Biochemist: The target is a BON domain-containing protein from the Terrabacteria group: MTNTNTTVENQKQPDSYEIHLKGHLDARWTGWFDGFTITLTDSGETILTGSVADQAALHGLLKKVRDLGLPLLSINPIKQ

The starting nanobody is: QVQLVESGGGLVQAGGSLRLSCAASGFTHPIIGMAWFRRAPGKEREFVAAIEWRSGTTFYTDSVKGRFTISRDHAKNTVSLQMNSLRPEDTAVYYCAADTLNPKRRVIKTYWGQGTRVTVSA

In silico complex, binder last:
Amino acid sequence: MTNTNTTVENQKQPDSYEIHLKGHLDARWTGWFDGFTITLTDSGETILTGSVADQAALHGLLKKVRDLGLPLLSINPIKQ
Amino acid sequence: QVQLVESGGGLVQAGGSLRLSCAASGFTHPIIGMAWFRRAPGKEREFVAAIEWRSGTTFYTDSVKGRFTISRDHAKNTVSLQMNSLRPEDTAVYYCAADTLNPKRRVIKTYWGQGTRVTVSA
Repeated sequence: MTNTNTTVENQKQPDSYEIHLKGHLDARWTGWFDGFTITLTDSGETILTGSVADQAALHGLLKKVRDLGLPLLSINPIKQ
Repeated sequence: QVQLVESGGGLVQAGGSLRLSCAASGFTHPIIGMAWFRRAPGKEREFVAAIEWRSGTTFYTDSVKGRFTISRDHAKNTVSLQMNSLRPEDTAVYYCAADTLNPKRRVIKTYWGQGTRVTVSA
């Protein structure tokens, strides 16, 4: 008997994002983004990669990015 | 095995001083910076002070400027936080953090200590 396994498919999963900033983070900011992979590229960018629990958490993350003062170049959802 | 071990916390009266210390061991990639964060009861962890490992450049949150001094000892892989003129609002668990840079992947990894409690009584 096929049951309602489709309800499991409707469970919300944490969304992942890739965020590009112009400039490299310094020691005062890296701990703010604990849980994220932080890449310092040769081109002088910072890439933050990680998951957020919900839209409220995403907006909290974006507030931190704004407070950095580094230009935000892009933010894109990514697939795990 | 990577370890960050904080020490120096305790109970002190307002106006007093404490010196926190954090010793790093077991790291296989270069440490590029170390920092202190704190978490007061019922609050989120907040930045206190940081030092870039090679340059020695320091950063402080506004509320501790002039009272706290961060310093490093390269030979011992140790960072310290001298906390003077302590106030009750400085009461928190203080966490040491260290950033490493994997030079091939260019990825920063942040490691955290378990924290040391500082209580400042009025």

Structural biologist: Every structure here, and every gain, loss or lack of change, is computed rather than measured.

Biochemist: Numbering sequentially along each chain, what does the binder replacement Ala50→Gln in CDR2 do?

Structural biologist: It is computed to be unfavorable, so the starting design stays. Neither version settles into a reliable position on the target, leaving no contacts to explain the difference.

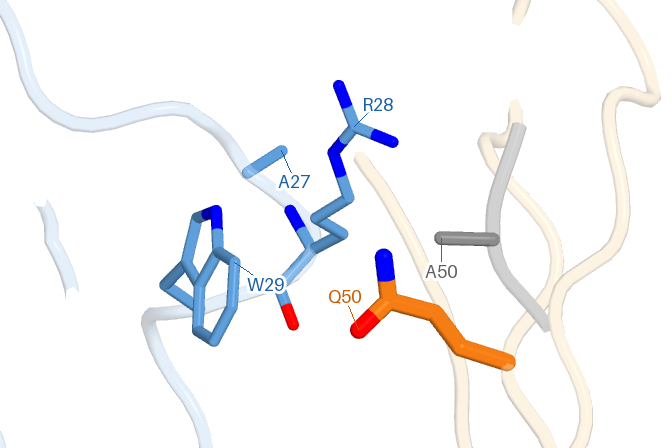
Ala50→Gln with target Ala27, Arg28 and Trp29; the old side chain is gray, the new one orange and the target's residues blue. In every panel, a dashed line is a polar contact in that particular model; the description keeps to bonds found in a majority of the models.

Biochemist: What about Gly33→Ser in CDR1 with Leu101→Thr in CDR3?

Structural biologist: That pair is computed to be about neutral and is not kept. Unlike the starting design, the variant can be placed on the target, but the new side chains contribute little: Ser33 grazes target Ala27, and Thr101 finds no consistent partner.

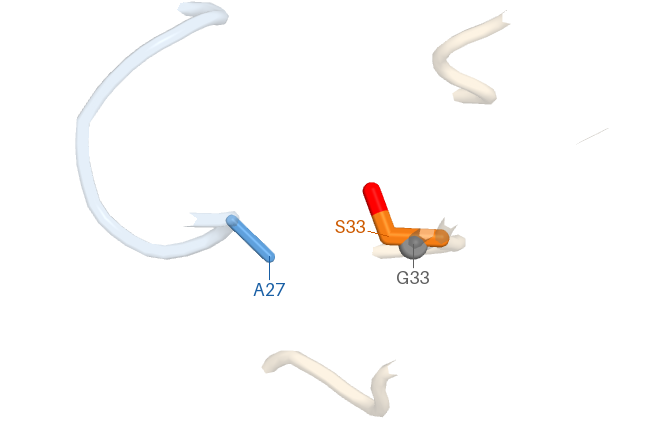
Gly33→Ser with target Ala27.

Biochemist: How does Val107→Tyr in CDR3 fare?

Structural biologist: Against the starting design, it is computed to be unfavorable and is dropped. A small branched side chain becomes a large aromatic one, but with neither complex reliably modelled, the cause is unclear.

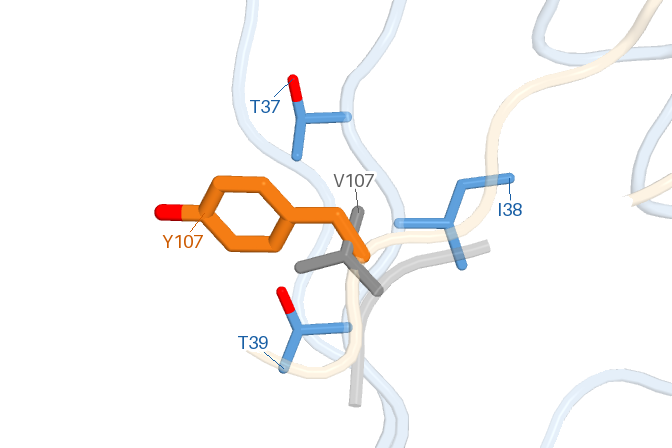
Val107→Tyr with target Thr37, Ile38 and Thr39.

Biochemist: And Ala50→Gly in CDR2 together with Arg106→Glu in CDR3?

Structural biologist: This round is also computed to be unfavorable, and neither replacement is kept. One removes a methyl group and the other reverses a charge, but there is no trustworthy placement from which to judge either.

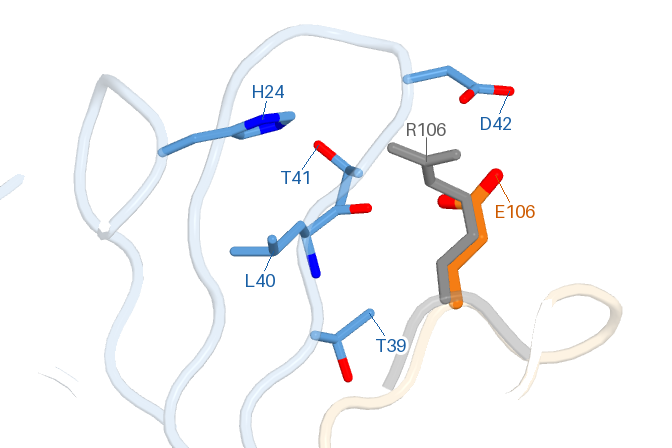
Arg106→Glu with target His24, Thr39, Leu40 and Asp42.

Biochemist: What happens with Glu52→Asn in CDR2?

Structural biologist: It is computed to be strongly favorable, giving a new best design so far. The binder now adopts a defined position, with Asn52 resting against target Ala27 at the start of a helix. Target Asp26 lies next door, so a plausible reason is that a shorter, neutral amide avoids the repulsion glutamate would meet there.

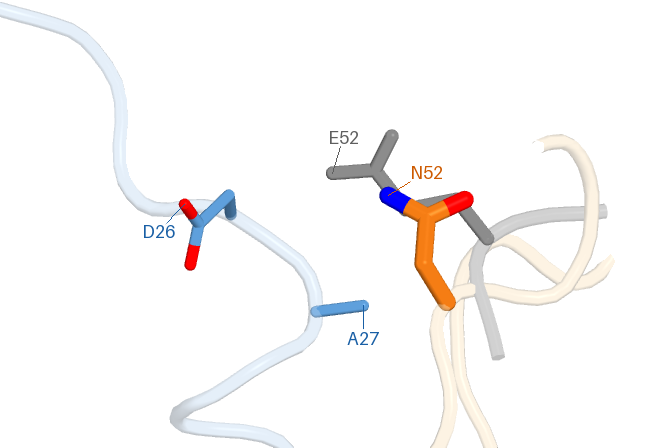
Glu52→Asn with target Asp26 and Ala27.

Biochemist: With Asn52 in place, what do Asp99→Ser and Val107→Thr in CDR3 do?

Structural biologist: Together they are computed to be unfavorable and are set aside. Ser99 hydrogen-bonds to target Thr30, where aspartate simply packed. Thr107 sits against target Thr37, whereas valine only skimmed that strand. However, binder Arg106 loses its packing against target Leu40, which may outweigh the new contacts.

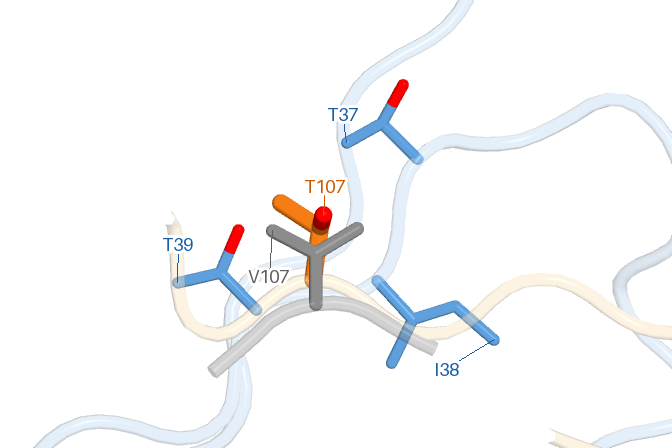
Val107→Thr with target Thr37, Ile38 and Thr39.

Biochemist: How about Ile51→Phe in CDR2 with Thr110→Glu in CDR3?

Structural biologist: The combination is computed to be strongly unfavorable and is discarded. Ile51 lightly touched target Ala27, and Thr110 brushed target Gly31 and Asp34; now the binder has no dependable placement. Glutamate might repel Asp34, or phenylalanine might distort CDR2, but this round cannot separate the two.

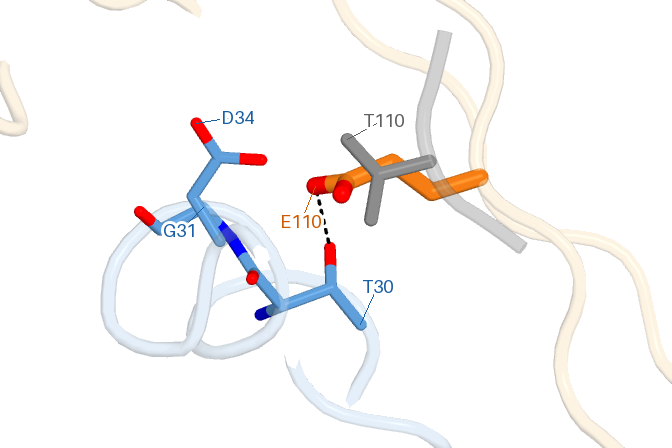
Thr110→Glu with target Thr30, Gly31 and Asp34.

Biochemist: What if Asp99→Ser comes with Phe59→Leu in CDR2?

Structural biologist: That is computed to be favorable, and both join Asn52 in the best design so far. Phe59 lay against only target Arg28, while Leu59 also reaches Trp29 and Trp32, suggesting that a branched aliphatic side chain fits this helical surface better than a flat ring. Ser99 keeps the packing against target Thr30 and adds a hydrogen bond.

Elsewhere, binder Asn52 trades its contact with target Ala27 for a hydrogen bond to Asp26, and binder Ile32 and Thr57 settle against target Ala27 and Arg28, respectively. Ser99 has now appeared in both a losing and a winning pair, so its own contribution is unresolved.

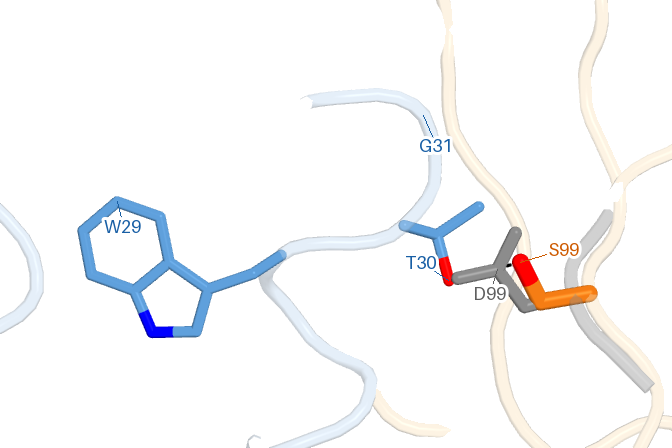
Asp99→Ser with target Trp29, Thr30 and Gly31.

Biochemist: What comes of Leu59→Lys in CDR2 with Ile108→Leu in CDR3?

Structural biologist: They are computed to be strongly unfavorable, so Leu59 and Ile108 stay. Lys59 keeps target Trp29 but loses Arg28 and Trp32, perhaps because a positive charge is poorly suited beside arginine. Leu108 preserves the backbone hydrogen bond to target Ile38 and the packing against Ile38 and Leu40, and adds Thr30. Binder Thr58 gains a backbone hydrogen bond to target Arg28, while binder Ala35 and Trp112 lose target Thr30 and Gly31. Lysine looks the likelier cause, though it is not isolated.

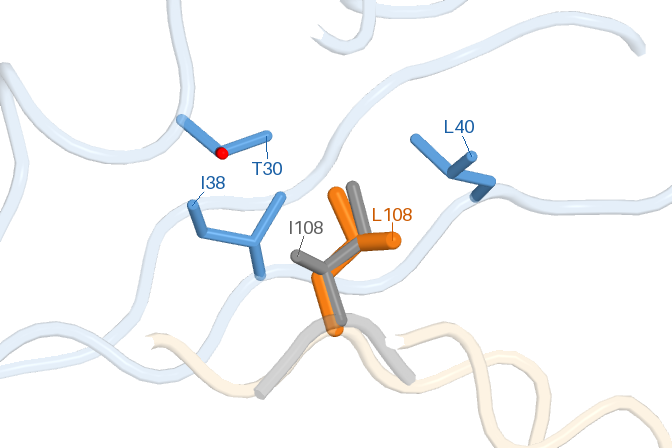
Ile108→Leu with target Thr30, Ile38 and Leu40.

Biochemist: And Gly33→Tyr in CDR1 alongside Leu59→Trp in CDR2?

Structural biologist: This pair too is computed to be strongly unfavorable and is dropped. Tyr33 presses against target Ala27, which glycine hardly reached. Trp59 contacts target Ala27 and Arg28 but gives up both tryptophans. The whole binder shifts: its Phe47 moves from target Trp32 to Arg28, its Ile32 and Ala35 lose their contacts, and its Val107 meets target Thr37. The added bulk probably pushes the binder out of its earlier fit.

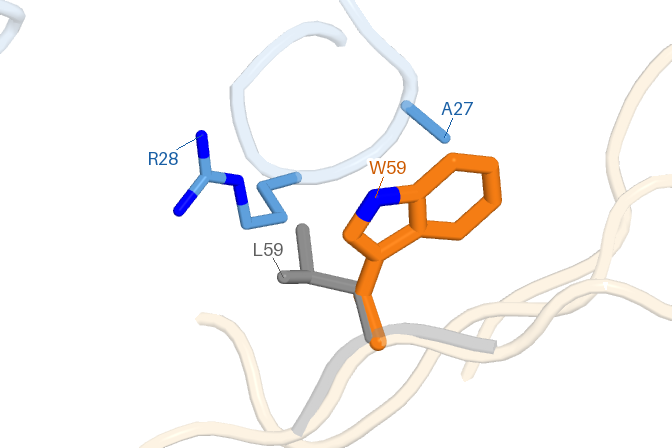
Leu59→Trp with target Ala27 and Arg28, the old binder superimposed on the new pose.

Biochemist: What do Ala98→Asn and Ile108→Tyr do in CDR3?

Structural biologist: Their joint effect is computed to be unfavorable, and neither carries forward. Asn98 loses alanine's slight touch on target Thr30. Tyr108 retains isoleucine's contacts, adds target Leu25, Ala27 and Thr30, and hydrogen-bonds to the Leu25 backbone. Binder Asn52, Thr58 and Leu101 also gain contacts, although binder Ala35 and Trp112 lose theirs with the helix. These changes do not readily explain the result; more contacts need not mean tighter predicted binding.

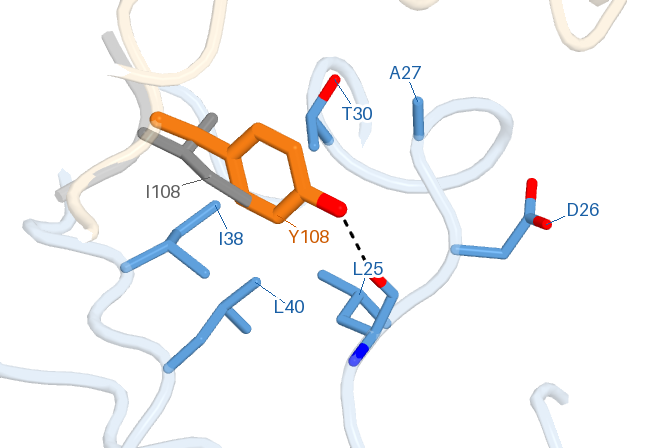
Ile108→Tyr with target Leu25, Ala27, Thr30, Ile38 and Leu40.

Biochemist: How do Leu101→His and Arg106→Asp, also in CDR3, turn out?

Structural biologist: They are computed to be unfavorable, leaving the best design so far unchanged. Arg106 lay against target Leu40 and Asp42 and formed a salt bridge with the latter. Asp106 keeps the backbone hydrogen bond to Leu40 but puts a negative charge near Asp42, likely turning attraction into repulsion. His101 also loses leucine's faint contact with target Leu40.

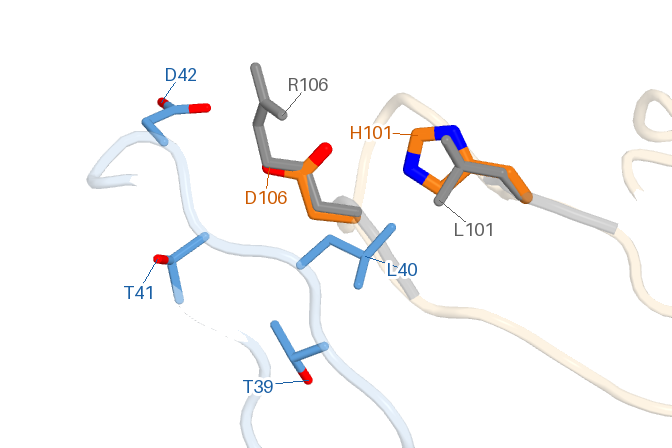
Arg106→Asp and Leu101→His with target Thr39, Leu40, Thr41 and Asp42.

Biochemist: What about Asn52→Tyr with Leu59→Gln, both in CDR2?

Structural biologist: The round is computed to be strongly unfavorable, and both are rejected. Asn52 supplied the hydrogen bond to target Asp26, and Leu59 covered target Arg28, Trp29 and Trp32; the variant cannot be placed with confidence. Tyrosine may be too large, glutamine too polar, or both.

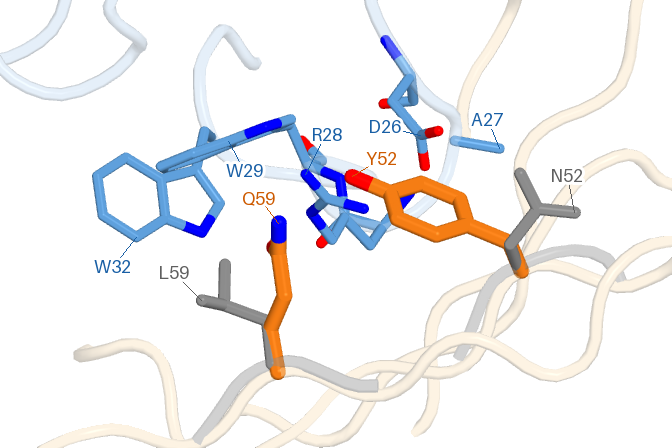
Leu59→Gln and Asn52→Tyr, superimposed on the earlier design's pose, with target Asp26, Ala27, Arg28, Trp29 and Trp32.

Biochemist: And His29→Phe in CDR1 with Leu59→Phe in CDR2?

Structural biologist: Computed to be unfavorable, this pair is left behind. Binder position 29 has no stable target contact either way. Phe59 retains target Arg28 but loses Trp29 and Trp32. Binder Asn52 slips from its hydrogen bond with target Asp26 back to Ala27, and binder Ile32 and Thr57 lose their packing. That reverses earlier gains even with Ser99 present, which supports a role for Leu59, although an indirect effect of Phe29 remains possible.

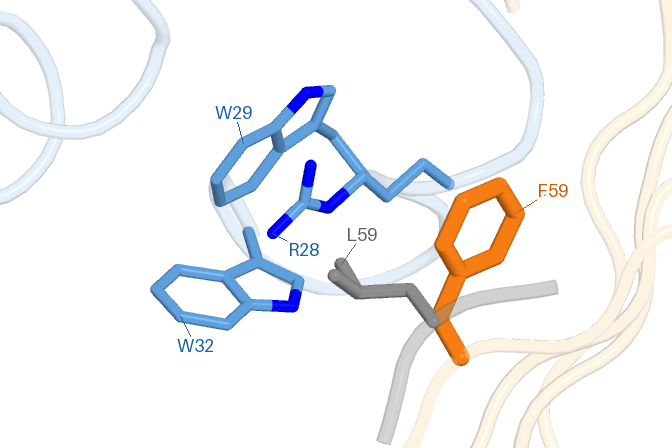
Leu59→Phe with target Arg28, Trp29 and Trp32.

Biochemist: What is the effect of Gly33→Leu in CDR1 with Leu59→Met in CDR2?

Structural biologist: It is computed to be strongly unfavorable, so neither is adopted. The binder no longer has a well-defined position. Gly33 sat just within reach of target Ala27 and Thr30, where leucine may not fit, and flexible methionine may not reproduce Leu59's packing against the target's Arg28 and tryptophans.

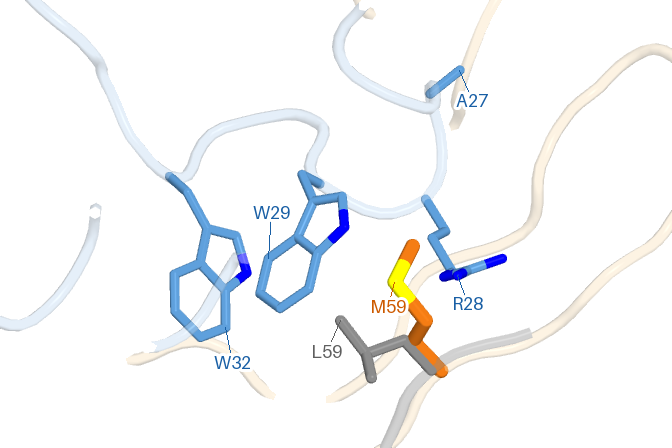
Leu59→Met, superimposed on the earlier design's pose, with target Ala27, Arg28, Trp29 and Trp32.

Biochemist: How do Arg105→Thr and Thr110→Leu in CDR3 fare?

Structural biologist: Together they are computed to be favorable, and both are kept. Position 105 only grazes target Thr39, before and after. Leu110 lies against target Gly31 and Asp34, where threonine scarcely reached Gly31. Glycine leaves an open patch on a helix that a larger nonpolar side chain can cover, so Leu110 is the more plausible contributor, though it is never tried alone.

Binder Thr58 also gains a backbone hydrogen bond to target Arg28, and binder Ile108 reaches target Thr30. In exchange, binder Ala35, Arg106 and Trp112 lose packing against target Thr30, Asp42 and Gly31, respectively.

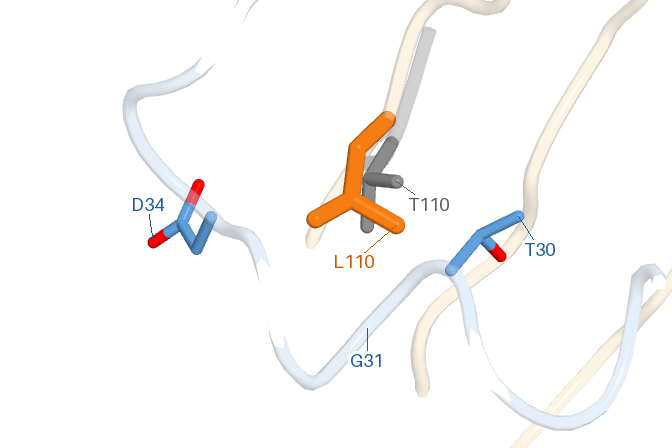
Thr110→Leu with target Thr30, Gly31 and Asp34.

Biochemist: Which design is best overall?

Structural biologist: The one carrying Glu52→Asn, Phe59→Leu, Asp99→Ser, Arg105→Thr and Thr110→Leu. Relative to the start, it is computed to be strongly favorable, with a confidently predicted interface. Its sequence is: QVQLVESGGGLVQAGGSLRLSCAASGFTHPIIGMAWFRRAPGKEREFVAAINWRSGTTLYTDSVKGRFTISRDHAKNTVSLQMNSLRPEDTAVYYCAASTLNPKTRVIKLYWGQGTRVTVSA

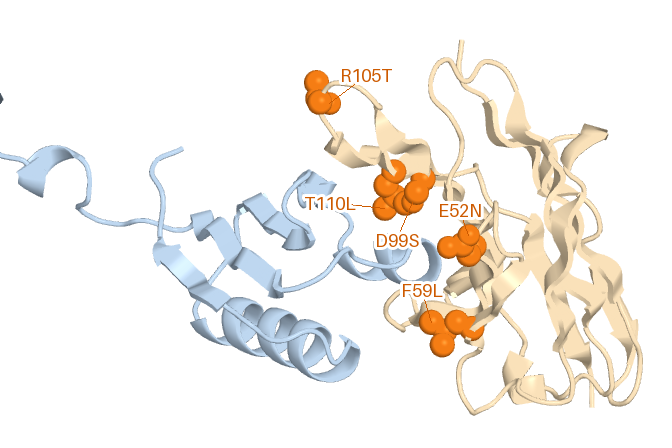
The final complex, with the target pale blue, the binder pale orange and side chains that differ from the start as orange spheres.

Biochemist: What does this target want from a binder?

Structural biologist: The predictions favor covering its short helix while pairing with the neighboring strand. At the helix, they favor a compact neutral amide at binder position 52, beside target Asp26; this is the only gain traced to a single replacement. They also favor leucine at 59 against target Arg28 and Trp29, a small hydroxyl at 99 for Thr30, and leucine at 110 over Gly31 and Asp34. The binder's framework helps too: Phe37 and Phe47 meet target Gly31 and Trp32, while Arg45 and Trp112 engage target Asp34 through a salt bridge and a hydrogen bond.

Along the strand, the favored design has binder Ile108 and Arg106 making backbone hydrogen bonds to target Ile38 and Leu40. The first supplies nonpolar packing, and the second a positive charge for target Asp42.

The predictions argue against acidic side chains at binder positions 52, 106 and 110, all near target aspartates, against bulk at 33, and against aromatic, charged or polar substitutes for Leu59. Most of those warnings come from paired replacements, so they remain inferences about the individual positions.